# Shaping a nanobody against an ABM domain-containing protein

Our target was an ABM domain-containing protein: MWAVTRSIKFQNKLAKEAIINALKSRSKDMFQDGDMIIRAFTNVTENSIEIFHLFKNKEYVNKQRAGWTNQFWQDIREMGGTVSFTEGECEVEYSPRIDLKDFSKIE

We started from this nanobody, numbered sequentially along its chain: QVQLQESGGGLVQPGGSLRLSCAASGFTSGFEFPRWYRQAPGEEREFVAFIFVDVGLINYADSVKGRFTISRDNGKNTLYLQMNSLKPEDTAVYFCVASKPFSRPSWGQGTQVTVSS

Modelled complex:
Amino acid sequence: MWAVTRSIKFQNKLAKEAIINALKSRSKDMFQDGDMIIRAFTNVTENSIEIFHLFKNKEYVNKQRAGWTNQFWQDIREMGGTVSFTEGECEVEYSPRIDLKDFSKIE
Amino acid sequence: QVQLQESGGGLVQPGGSLRLSCAASGFTSGFEFPRWYRQAPGEEREFVAFIFVDVGLINYADSVKGRFTISRDNGKNTLYLQMNSLKPEDTAVYFCVASKPFSRPSWGQGTQVTVSS
Repeated sequence: MWAVTRSIKFQNKLAKEAIINALKSRSKDMFQDGDMIIRAFTNVTENSIEIFHLFKNKEYVNKQRAGWTNQFWQDIREMGGTVSFTEGECEVEYSPRIDLKDFSKIE
Repeated sequence: QVQLQESGGGLVQPGGSLRLSCAASGFTSGFEFPRWYRQAPGEEREFVAFIFVDVGLINYADSVKGRFTISRDNGKNTLYLQMNSLKPEDTAVYFCVASKPFSRPSWGQGTQVTVSS
């Protein structure tokens, strides 16, 4: 599995709300390919956010970077925001009360 | 398809002013993320200015801050770039650019600005 964490600061709260809502409107496309497994949003301040993405493999991340997702991050920078990220291979530990065994089957 | 048409380019002396206009056609709802880029000969395209009226946000490249003003006509789907105190370094083809979120941007054909004595 491959994880990408993005840290984003917006110039104002309204810009944060508008852009994050637009990102959430694309969630179905990201999950339907079966490559995005988890996305989590951490509201760090009223105008900043941290976004964790977990993918099946690095190849999906590279494909998305060649497509629309790099333009999306560039749009944030052009509106005066900042975007940074870290990424790497991800080993997942989870509660024994949670069953993730079927997440590879997508309808 | 969205089409963008720039106008207002020309030859101007250093210290002069020009106003660029960009008219959008084919948008049913107008510009989404309208902005200006420029490209000097042999160079990469460079960001100039961005406007997001709905959230009260304007951003400029450092090289043009205080000299250029981006604005938008509320009623006519028209984007403007007022360029003051022009320098020879501002010589470039200026492009109007717009995109919906998560879509490839649409580019105009560009308008030439030449700053020379």

No experiment stood behind the structures or binding outcomes that follow; all were computed predictions.

## CDR2 and CDR3 at the target surface

We began with Val55Ser+Ile58Val+Phe102Leu. In the binder's CDR2, Val55 lay against target Leu14 and Ala15 and made a backbone hydrogen bond to target Asn12, while Ile58 had no lasting contact. In CDR3, Phe102 sat among target Ala22, Leu23, Arg26, Trp68 and Phe72.

In our computational screen, the combination was predicted to weaken binding greatly, so the starting sequence remained the working design. No reliable bound structure emerged. Lost nonpolar packing in both loops was a plausible cause, but we could not single out one substitution.

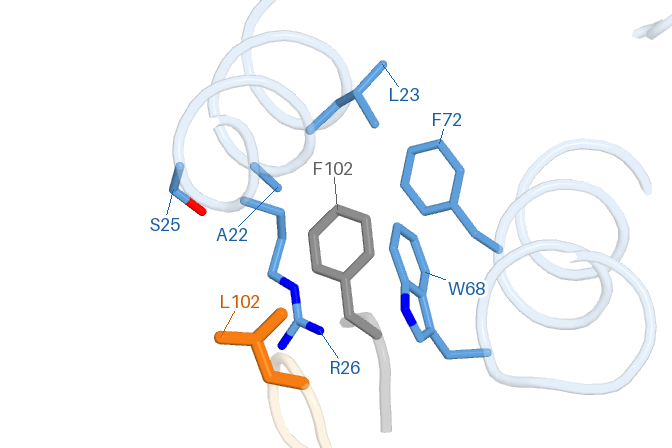
Phe102Leu is overlaid on the earlier pose near target Ala22, Leu23, Arg26, Trp68 and Phe72, with the old side chain gray, the new one orange and target residues blue. The close-ups each come from a single predicted structure, whose polar contacts are dashed; only those that persist from model to model count as bonds in the text.

Next came Leu57Tyr, at a CDR2 leucine that touched target Gln11 and Met79. This variant looked like a far worse binder than the working design in the prediction, and it could not be placed on the target with confidence. A long, rigid ring may have been too much for the space that leucine filled.

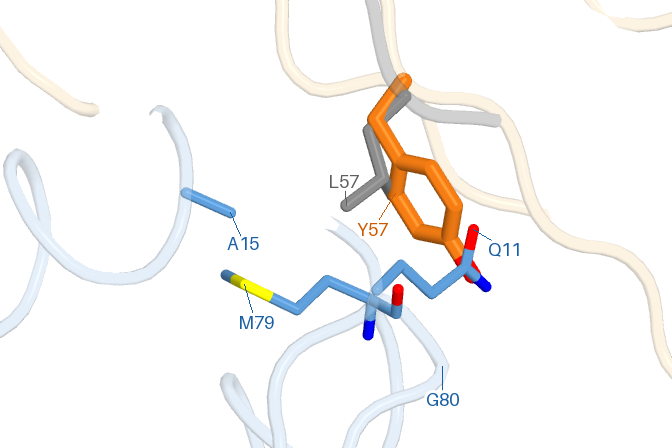
Leu57Tyr is overlaid on the earlier pose beside target Gln11, Ala15, Met79 and Gly80.

Asn59Leu replaced a CDR2 asparagine that hydrogen-bonded to the backbone of target Glu78 and rested against target Glu78, Met79 and Gly80. If the binder took on this substitution, its engagement was expected to be severely impaired. The modelling gave no dependable complex. Leucine's side chain is similar in size but cannot hydrogen-bond, which suggested that the polar link mattered.

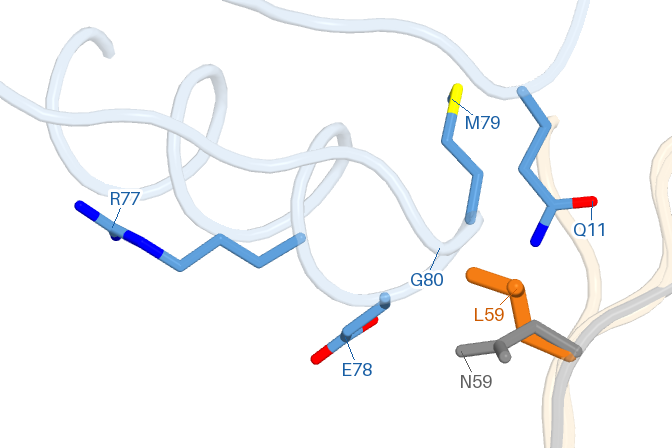
Asn59Leu is set on the earlier pose near target Glu78, Met79 and Gly80.

Asn59Gln changed the same partner of the target Glu78 backbone, keeping the amide and adding a carbon. Our screen predicted that it would weaken binding sharply. The bound arrangement was again uncertain, but the extra length probably carried the amide past its backbone partner, which would have had little freedom to follow.

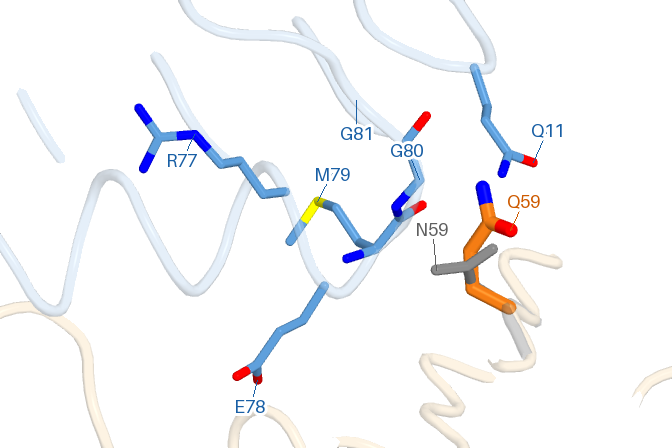
Asn59Gln is set on the earlier pose beside target Gln11 and Arg77 through Gly81.

We then came to Val55Ile+Pro101Met+Pro105Leu. Binder Val55 contacted target Asn12, Leu14 and Ala15. In CDR3, Pro101 only grazed target Ala22, and Pro105 leaned on target Gln71. In the model, this variant looked like a better binder than the working design, and it took over that role.

Ile55 still packed against target Leu14 and Ala15, though the backbone hydrogen bond was gone. Met101 reached target Ile19, Ala22 and Phe72, and Leu105 stayed on target Gln71. Elsewhere, binder Phe52 gained contact with target Ile19, and binder Arg104 hydrogen-bonded to the backbone of target Ala66. A flexible methionine covering a hydrophobic patch was an appealing explanation, although the gain could only be assigned to the three substitutions together.

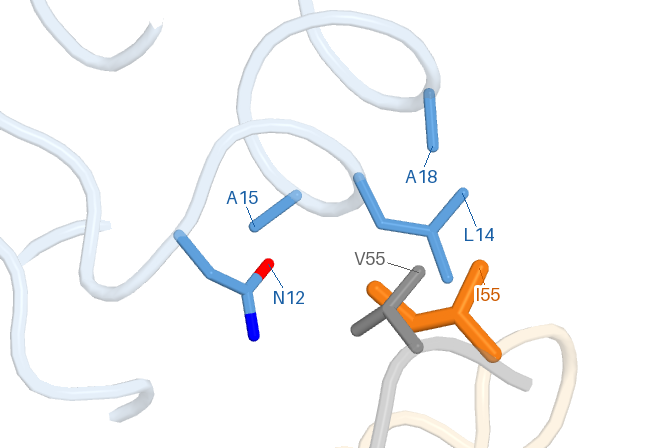
Val55Ile appears with target Asn12, Leu14, Ala15 and Ala18.

## CDR1, CDR2 and the surroundings of target Met79

Phe33Tyr+Arg35His+Asn59Val involved both CDR1 and CDR2. Binder Phe33 lay against target Asp75 and Met79, binder Arg35 formed salt bridges with target Asp75 and Glu78, and binder Asn59 held the target Glu78 backbone. With these substitutions, engagement was predicted to be badly impaired, and we left them behind.

No trustworthy pose was found. Histidine is shorter than arginine and mostly neutral, and valine has no amide, so the binder may have lost much of its polar grip on this acidic stretch.

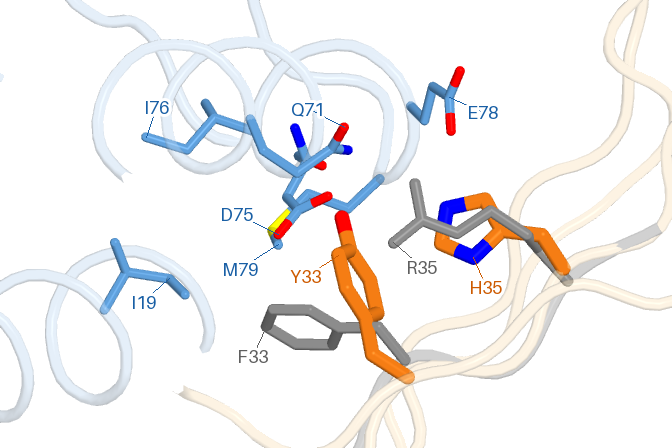
Phe33Tyr and Arg35His are overlaid on the earlier pose near target Asp75, Glu78 and Met79.

Leu57Thr put a small polar residue where the binder's leucine met target Gln11 and Met79. In our screen, it was predicted to weaken binding. Thr57 kept target Gln11 and added a hydrogen bond to target Asn12, but no longer reached Met79. Binder Phe33 also lost target Asp75, and binder Arg104 lost its bond to target Ala66. The new hydrogen bond apparently did not repay the missing contacts.

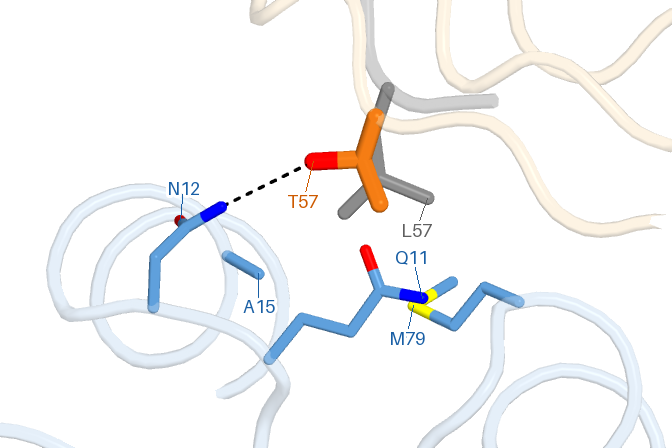
Leu57Thr appears with target Gln11, Asn12, Ala15 and Met79.

Glu32Asp shortened an acidic CDR1 residue that had no consistent contact with the target. This variant looked like a better binder than the working design in the calculation, and we carried it forward. Asp32 had no consistent contact either, and the bond from binder Arg104 to target Ala66 disappeared. The contacts did not explain the improvement.

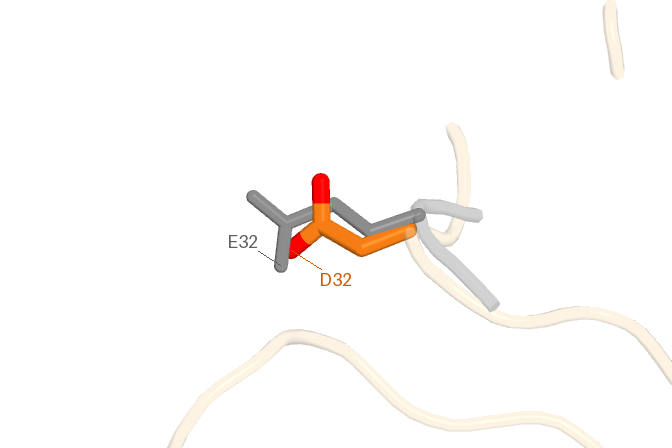
Glu32Asp is shown with no target residue close enough to draw.

## The flanking contacts of CDR2 and CDR3

Phe50Ile+Ile55Leu+Leu105Ile exchanged hydrophobic residues for other hydrophobic residues. Binder Phe50 covered target Glu78 and Met79, Ile55 touched target Leu14 and Ala15, and Leu105 met target Gln71. If the binder took on all three, its engagement was expected to suffer greatly.

Ile50 retained only target Met79, Leu55 shifted to target Leu14 and Ala18, and Ile105 had no stable partner. Binder Phe33 lost target Asp75, and binder Phe52 lost target Ala18 and Ile19. Size and branching seemed to matter even when the chemistry stayed nonpolar.

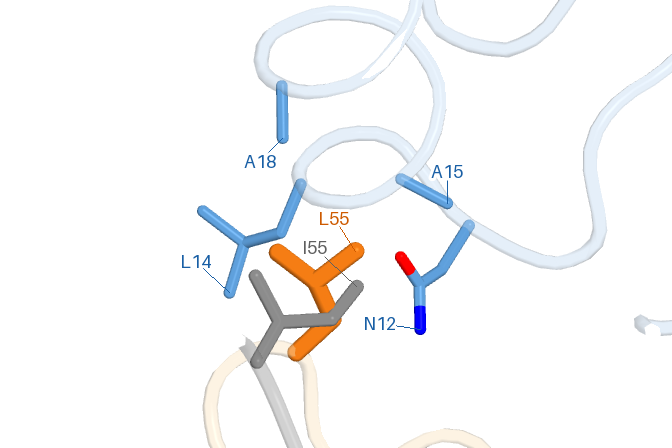
Ile55Leu appears with target Asn12, Leu14, Ala15 and Ala18.

Asn59Asp kept the shape of the binder residue that bonded to the target Glu78 backbone and touched target Met79, while making it acidic. Our screen predicted much weaker binding, with no convincing bound structure. Charged aspartate cannot donate a side-chain hydrogen bond, and target Glu78 may also have repelled it. Together with leucine and glutamine, it pointed to a need for a donor of just the right length.

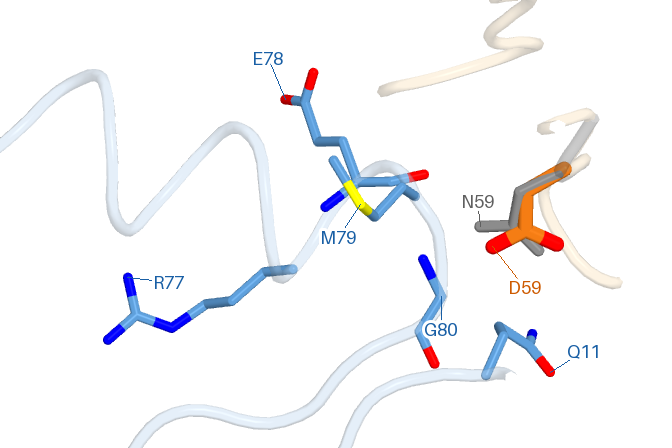
Asn59Asp is overlaid on the earlier pose near target Arg77, Glu78, Met79 and Gly80.

Leu105Phe enlarged the CDR3 residue resting on target Gln71. As modelled, the variant looked like a worse binder than the working design. Phe105 still touched target Gln71 and found no new partner, so the contacts offered no clear reason for the decline.

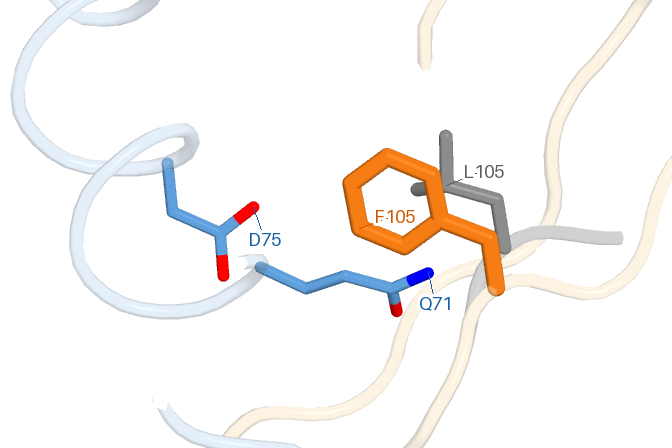
Leu105Phe appears beside target Gln71 and Asp75.

Leu57Phe brought a ring without a hydroxyl to the binder's contact with target Gln11 and Met79. With this substitution, engagement was expected to be strongly impaired. The binder could not be positioned reliably. Since tyrosine had fared similarly, the ring itself was the likelier problem, and the threonine result suggested that small and polar was no remedy.

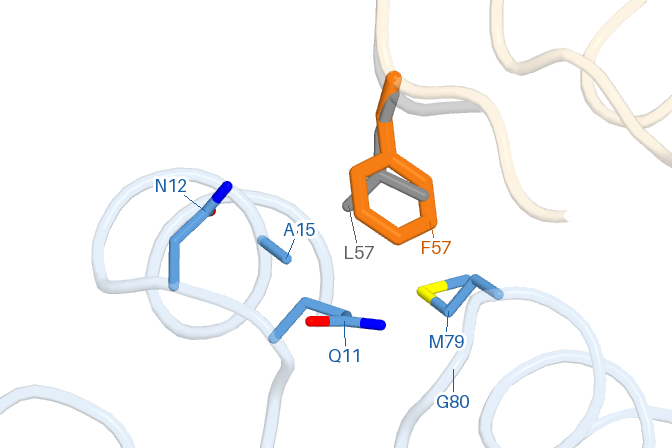
Leu57Phe is set on the earlier pose near target Gln11, Asn12, Ala15 and Met79.

## The binder's aromatic residues and their neighbours

Phe50Tyr+Phe102Leu+Leu105Arg spanned the interface. Binder Phe50 lay on target Glu78 and Met79, Phe102 occupied the patch around target Leu23, Trp68 and Phe72, and Leu105 touched target Gln71. In our screen, the set was predicted to weaken binding markedly, and it gave no dependable pose. Phe102Leu had now appeared in two poor variants, hinting that the ring was needed, but it had company each time.

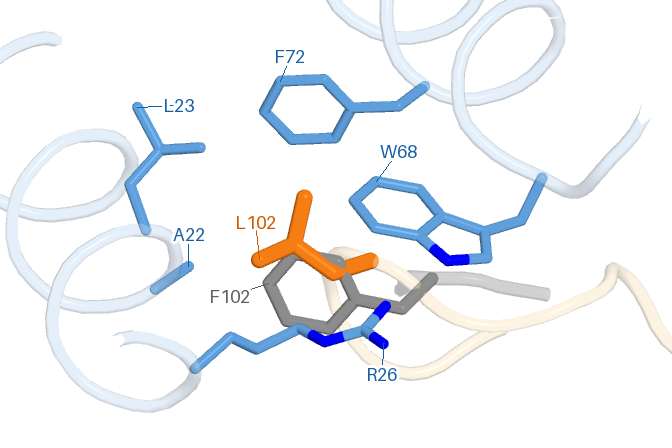
Phe102Leu appears among target Ala22, Leu23, Arg26, Trp68 and Phe72.

Arg35Ser+Phe50Val+Phe52Trp followed. Binder Arg35 paired with target Asp75 and Glu78, Phe50 covered target Glu78 and Met79, and Phe52 lay against target Ala18, Ile19 and Met79. Computationally, this looked like a far worse binder than the working design. Its placement was unresolved. Serine could not supply the salt bridges and valine offered less surface, either of which might have contributed.

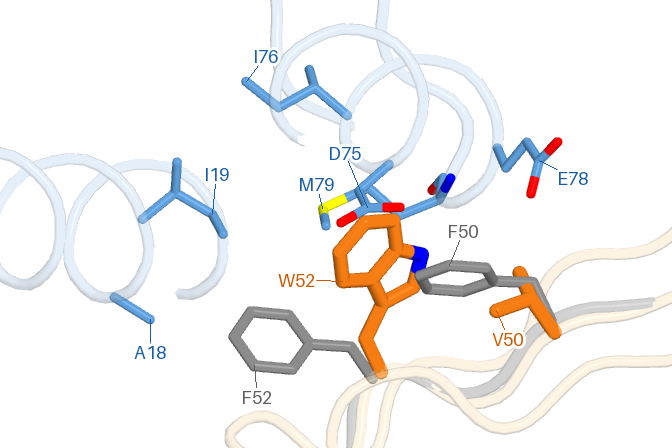
Phe52Trp and Phe50Val are overlaid on the earlier pose near target Ala18, Ile19, Glu78 and Met79.

Phe52Trp+Met101Trp+Ser103His enlarged three binder side chains. Phe52 touched target Ala18, Ile19 and Met79, Met101 touched target Ile19, Ala22 and Phe72, and Ser103 just brushed target Trp68 and Gln71. If the binder took on this set, its engagement was expected to be impaired.

Trp101 kept methionine's partners, but Trp52 lost target Ile19 and His103 made no lasting contact. Binder Phe33 also came away from target Asp75 and Met79. The added bulk may have held neighbouring parts of the surfaces apart.

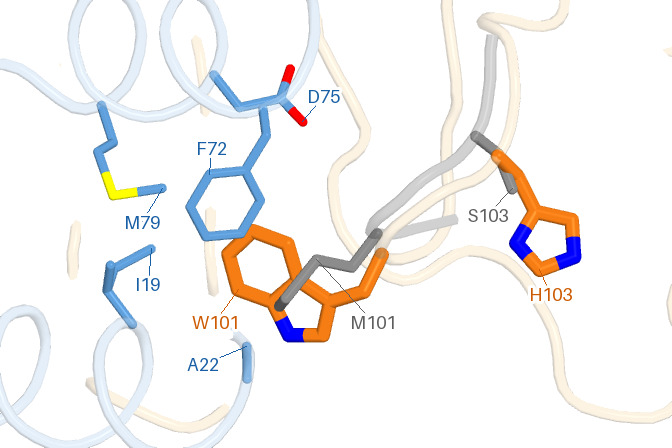
Met101Trp and Ser103His appear with target Ile19, Ala22, Phe72, Asp75 and Met79.

Phe102Tyr added a hydroxyl to the CDR3 ring lodged among target Ala22, Leu23, Arg26, Trp68 and Phe72. Our screen predicted a large loss of binding. Of those target residues, Tyr102 kept only Ala22 and Phe72. Binder Phe33 lost target Asp75, and binder Phe52 lost target Ala18 and Ile19. This largely nonpolar pocket probably could not accommodate the hydroxyl, so the ring shifted and disturbed the fit elsewhere.

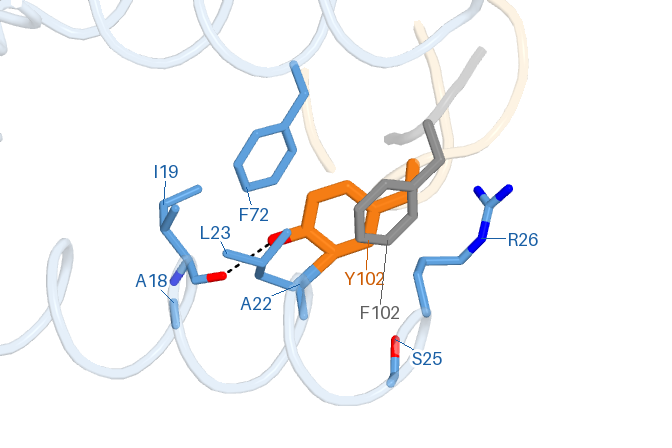
Phe102Tyr appears with target Ala22, Leu23, Ser25, Arg26 and Phe72.

Phe52Tyr+Asp54Thr+Ile55Gln fell entirely within CDR2. Binder Phe52 contacted target Ala18, Ile19 and Met79, Asp54 skimmed target Ala18, and Ile55 rested on target Leu14 and Ala15. In the prediction, the variant looked like a much worse binder than the working design, with no well-defined complex. Polar groups at binder positions 52 and 55 may have been a poor match for this nonpolar helix face.

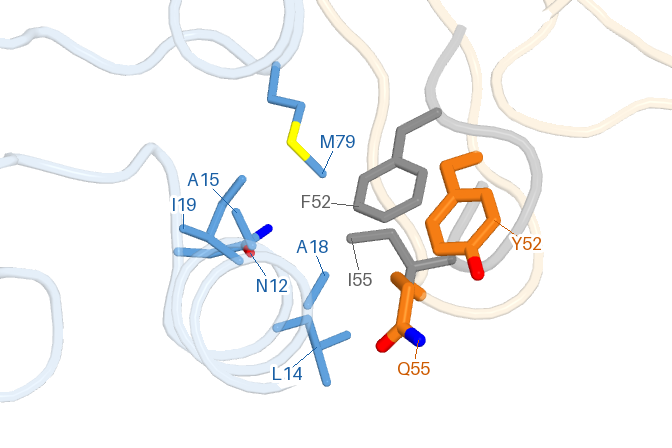
Ile55Gln and Phe52Tyr appear with target Leu14, Ala15, Ala18, Ile19 and Met79.

Asp54Ala removed the charge from the binder residue that skimmed target Ala18. With this substitution, engagement was expected to be enhanced, and the variant became the working design. Ala54 itself had no persistent contact, but binder Asn59 regained packing against target Glu78, and binder Arg104 again bonded to the target Ala66 backbone. The benefit seemed indirect, perhaps because a charge no longer had to shed water near a nonpolar surface.

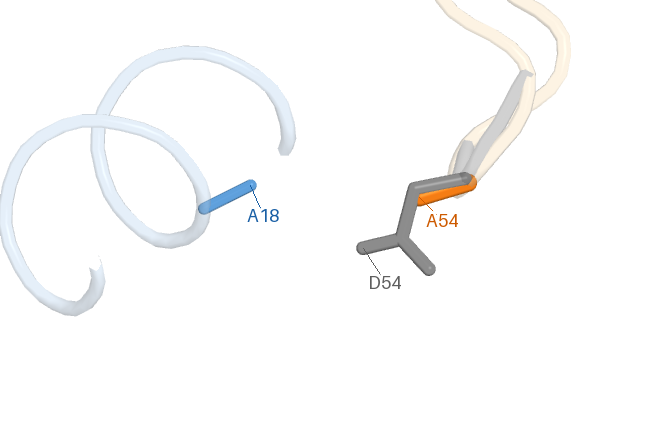
Asp54Ala appears beside target Ala18.

Phe50Tyr+Asn59Val+Phe102Tyr altered binder Phe50 and Asn59, both against target Glu78 and Met79, and binder Phe102 in its pocket by target Trp68 and Phe72. In our screen, it was predicted to weaken binding severely, and the working design stood. No credible pose emerged. The result agreed with the earlier losses from Phe102Tyr alone and from replacing Asn59, and left the effect of Phe50Tyr unknown.

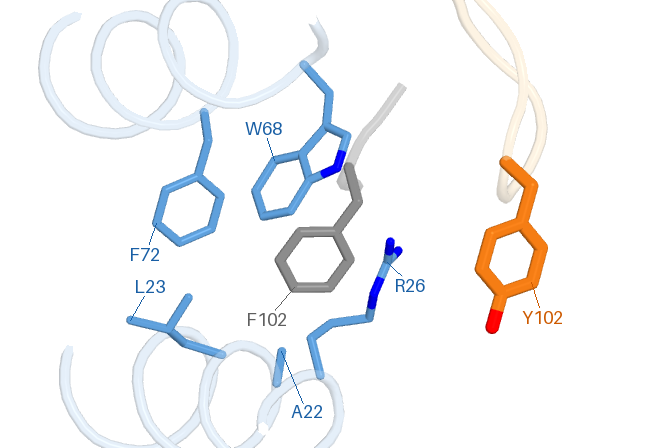
Phe102Tyr is overlaid on the earlier pose among target Ala22, Leu23, Arg26, Trp68 and Phe72.

## The whole interface

The best design carried Glu32Asp+Asp54Ala+Val55Ile+Pro101Met+Pro105Leu. It was predicted to bind far better than the starting nanobody, and its interface was modelled with confidence.

Its sequence was: QVQLQESGGGLVQPGGSLRLSCAASGFTSGFDFPRWYRQAPGEEREFVAFIFVAIGLINYADSVKGRFTISRDNGKNTLYLQMNSLKPEDTAVYFCVASKMFSRLSWGQGTQVTVSS

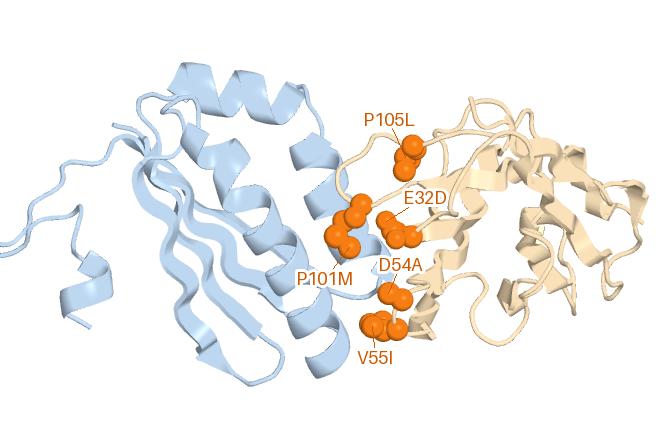
The whole final complex is shown with the target pale blue, the binder pale orange and side chains that differ from the start as orange spheres.

So what did this target want from a binder? Around target Asp75, Glu78 and Met79, the predictions favored precise polar partners surrounded by aromatic rings. Binder Arg35 supplied the salt bridges, framework Tyr37 hydrogen-bonded to target Glu78, and the short amide of binder Asn59 held that residue's backbone. Binder Phe33, Phe47 and Phe50 packed against the same stretch, and position 57 did best with a medium-sized aliphatic leucine.

Along the target helix from Leu14 to Arg26 and across to target Trp68 and Phe72, the predictions favored nonpolar binder residues: Phe52, Ile55, Met101 and, most clearly, Phe102. At the rim, leucine was preferred to phenylalanine at binder position 105, alanine to aspartate at 54 and, for no visible reason, aspartate to glutamate at 32.

The predictions argued against replacing binder Asn59, putting a ring or a small polar residue at 57, or adding a hydroxyl at 102. More tentatively, since these substitutions came only in combinations, they argued against giving up Arg35, shrinking Phe50, or adding bulk or polarity to the binder's nonpolar face.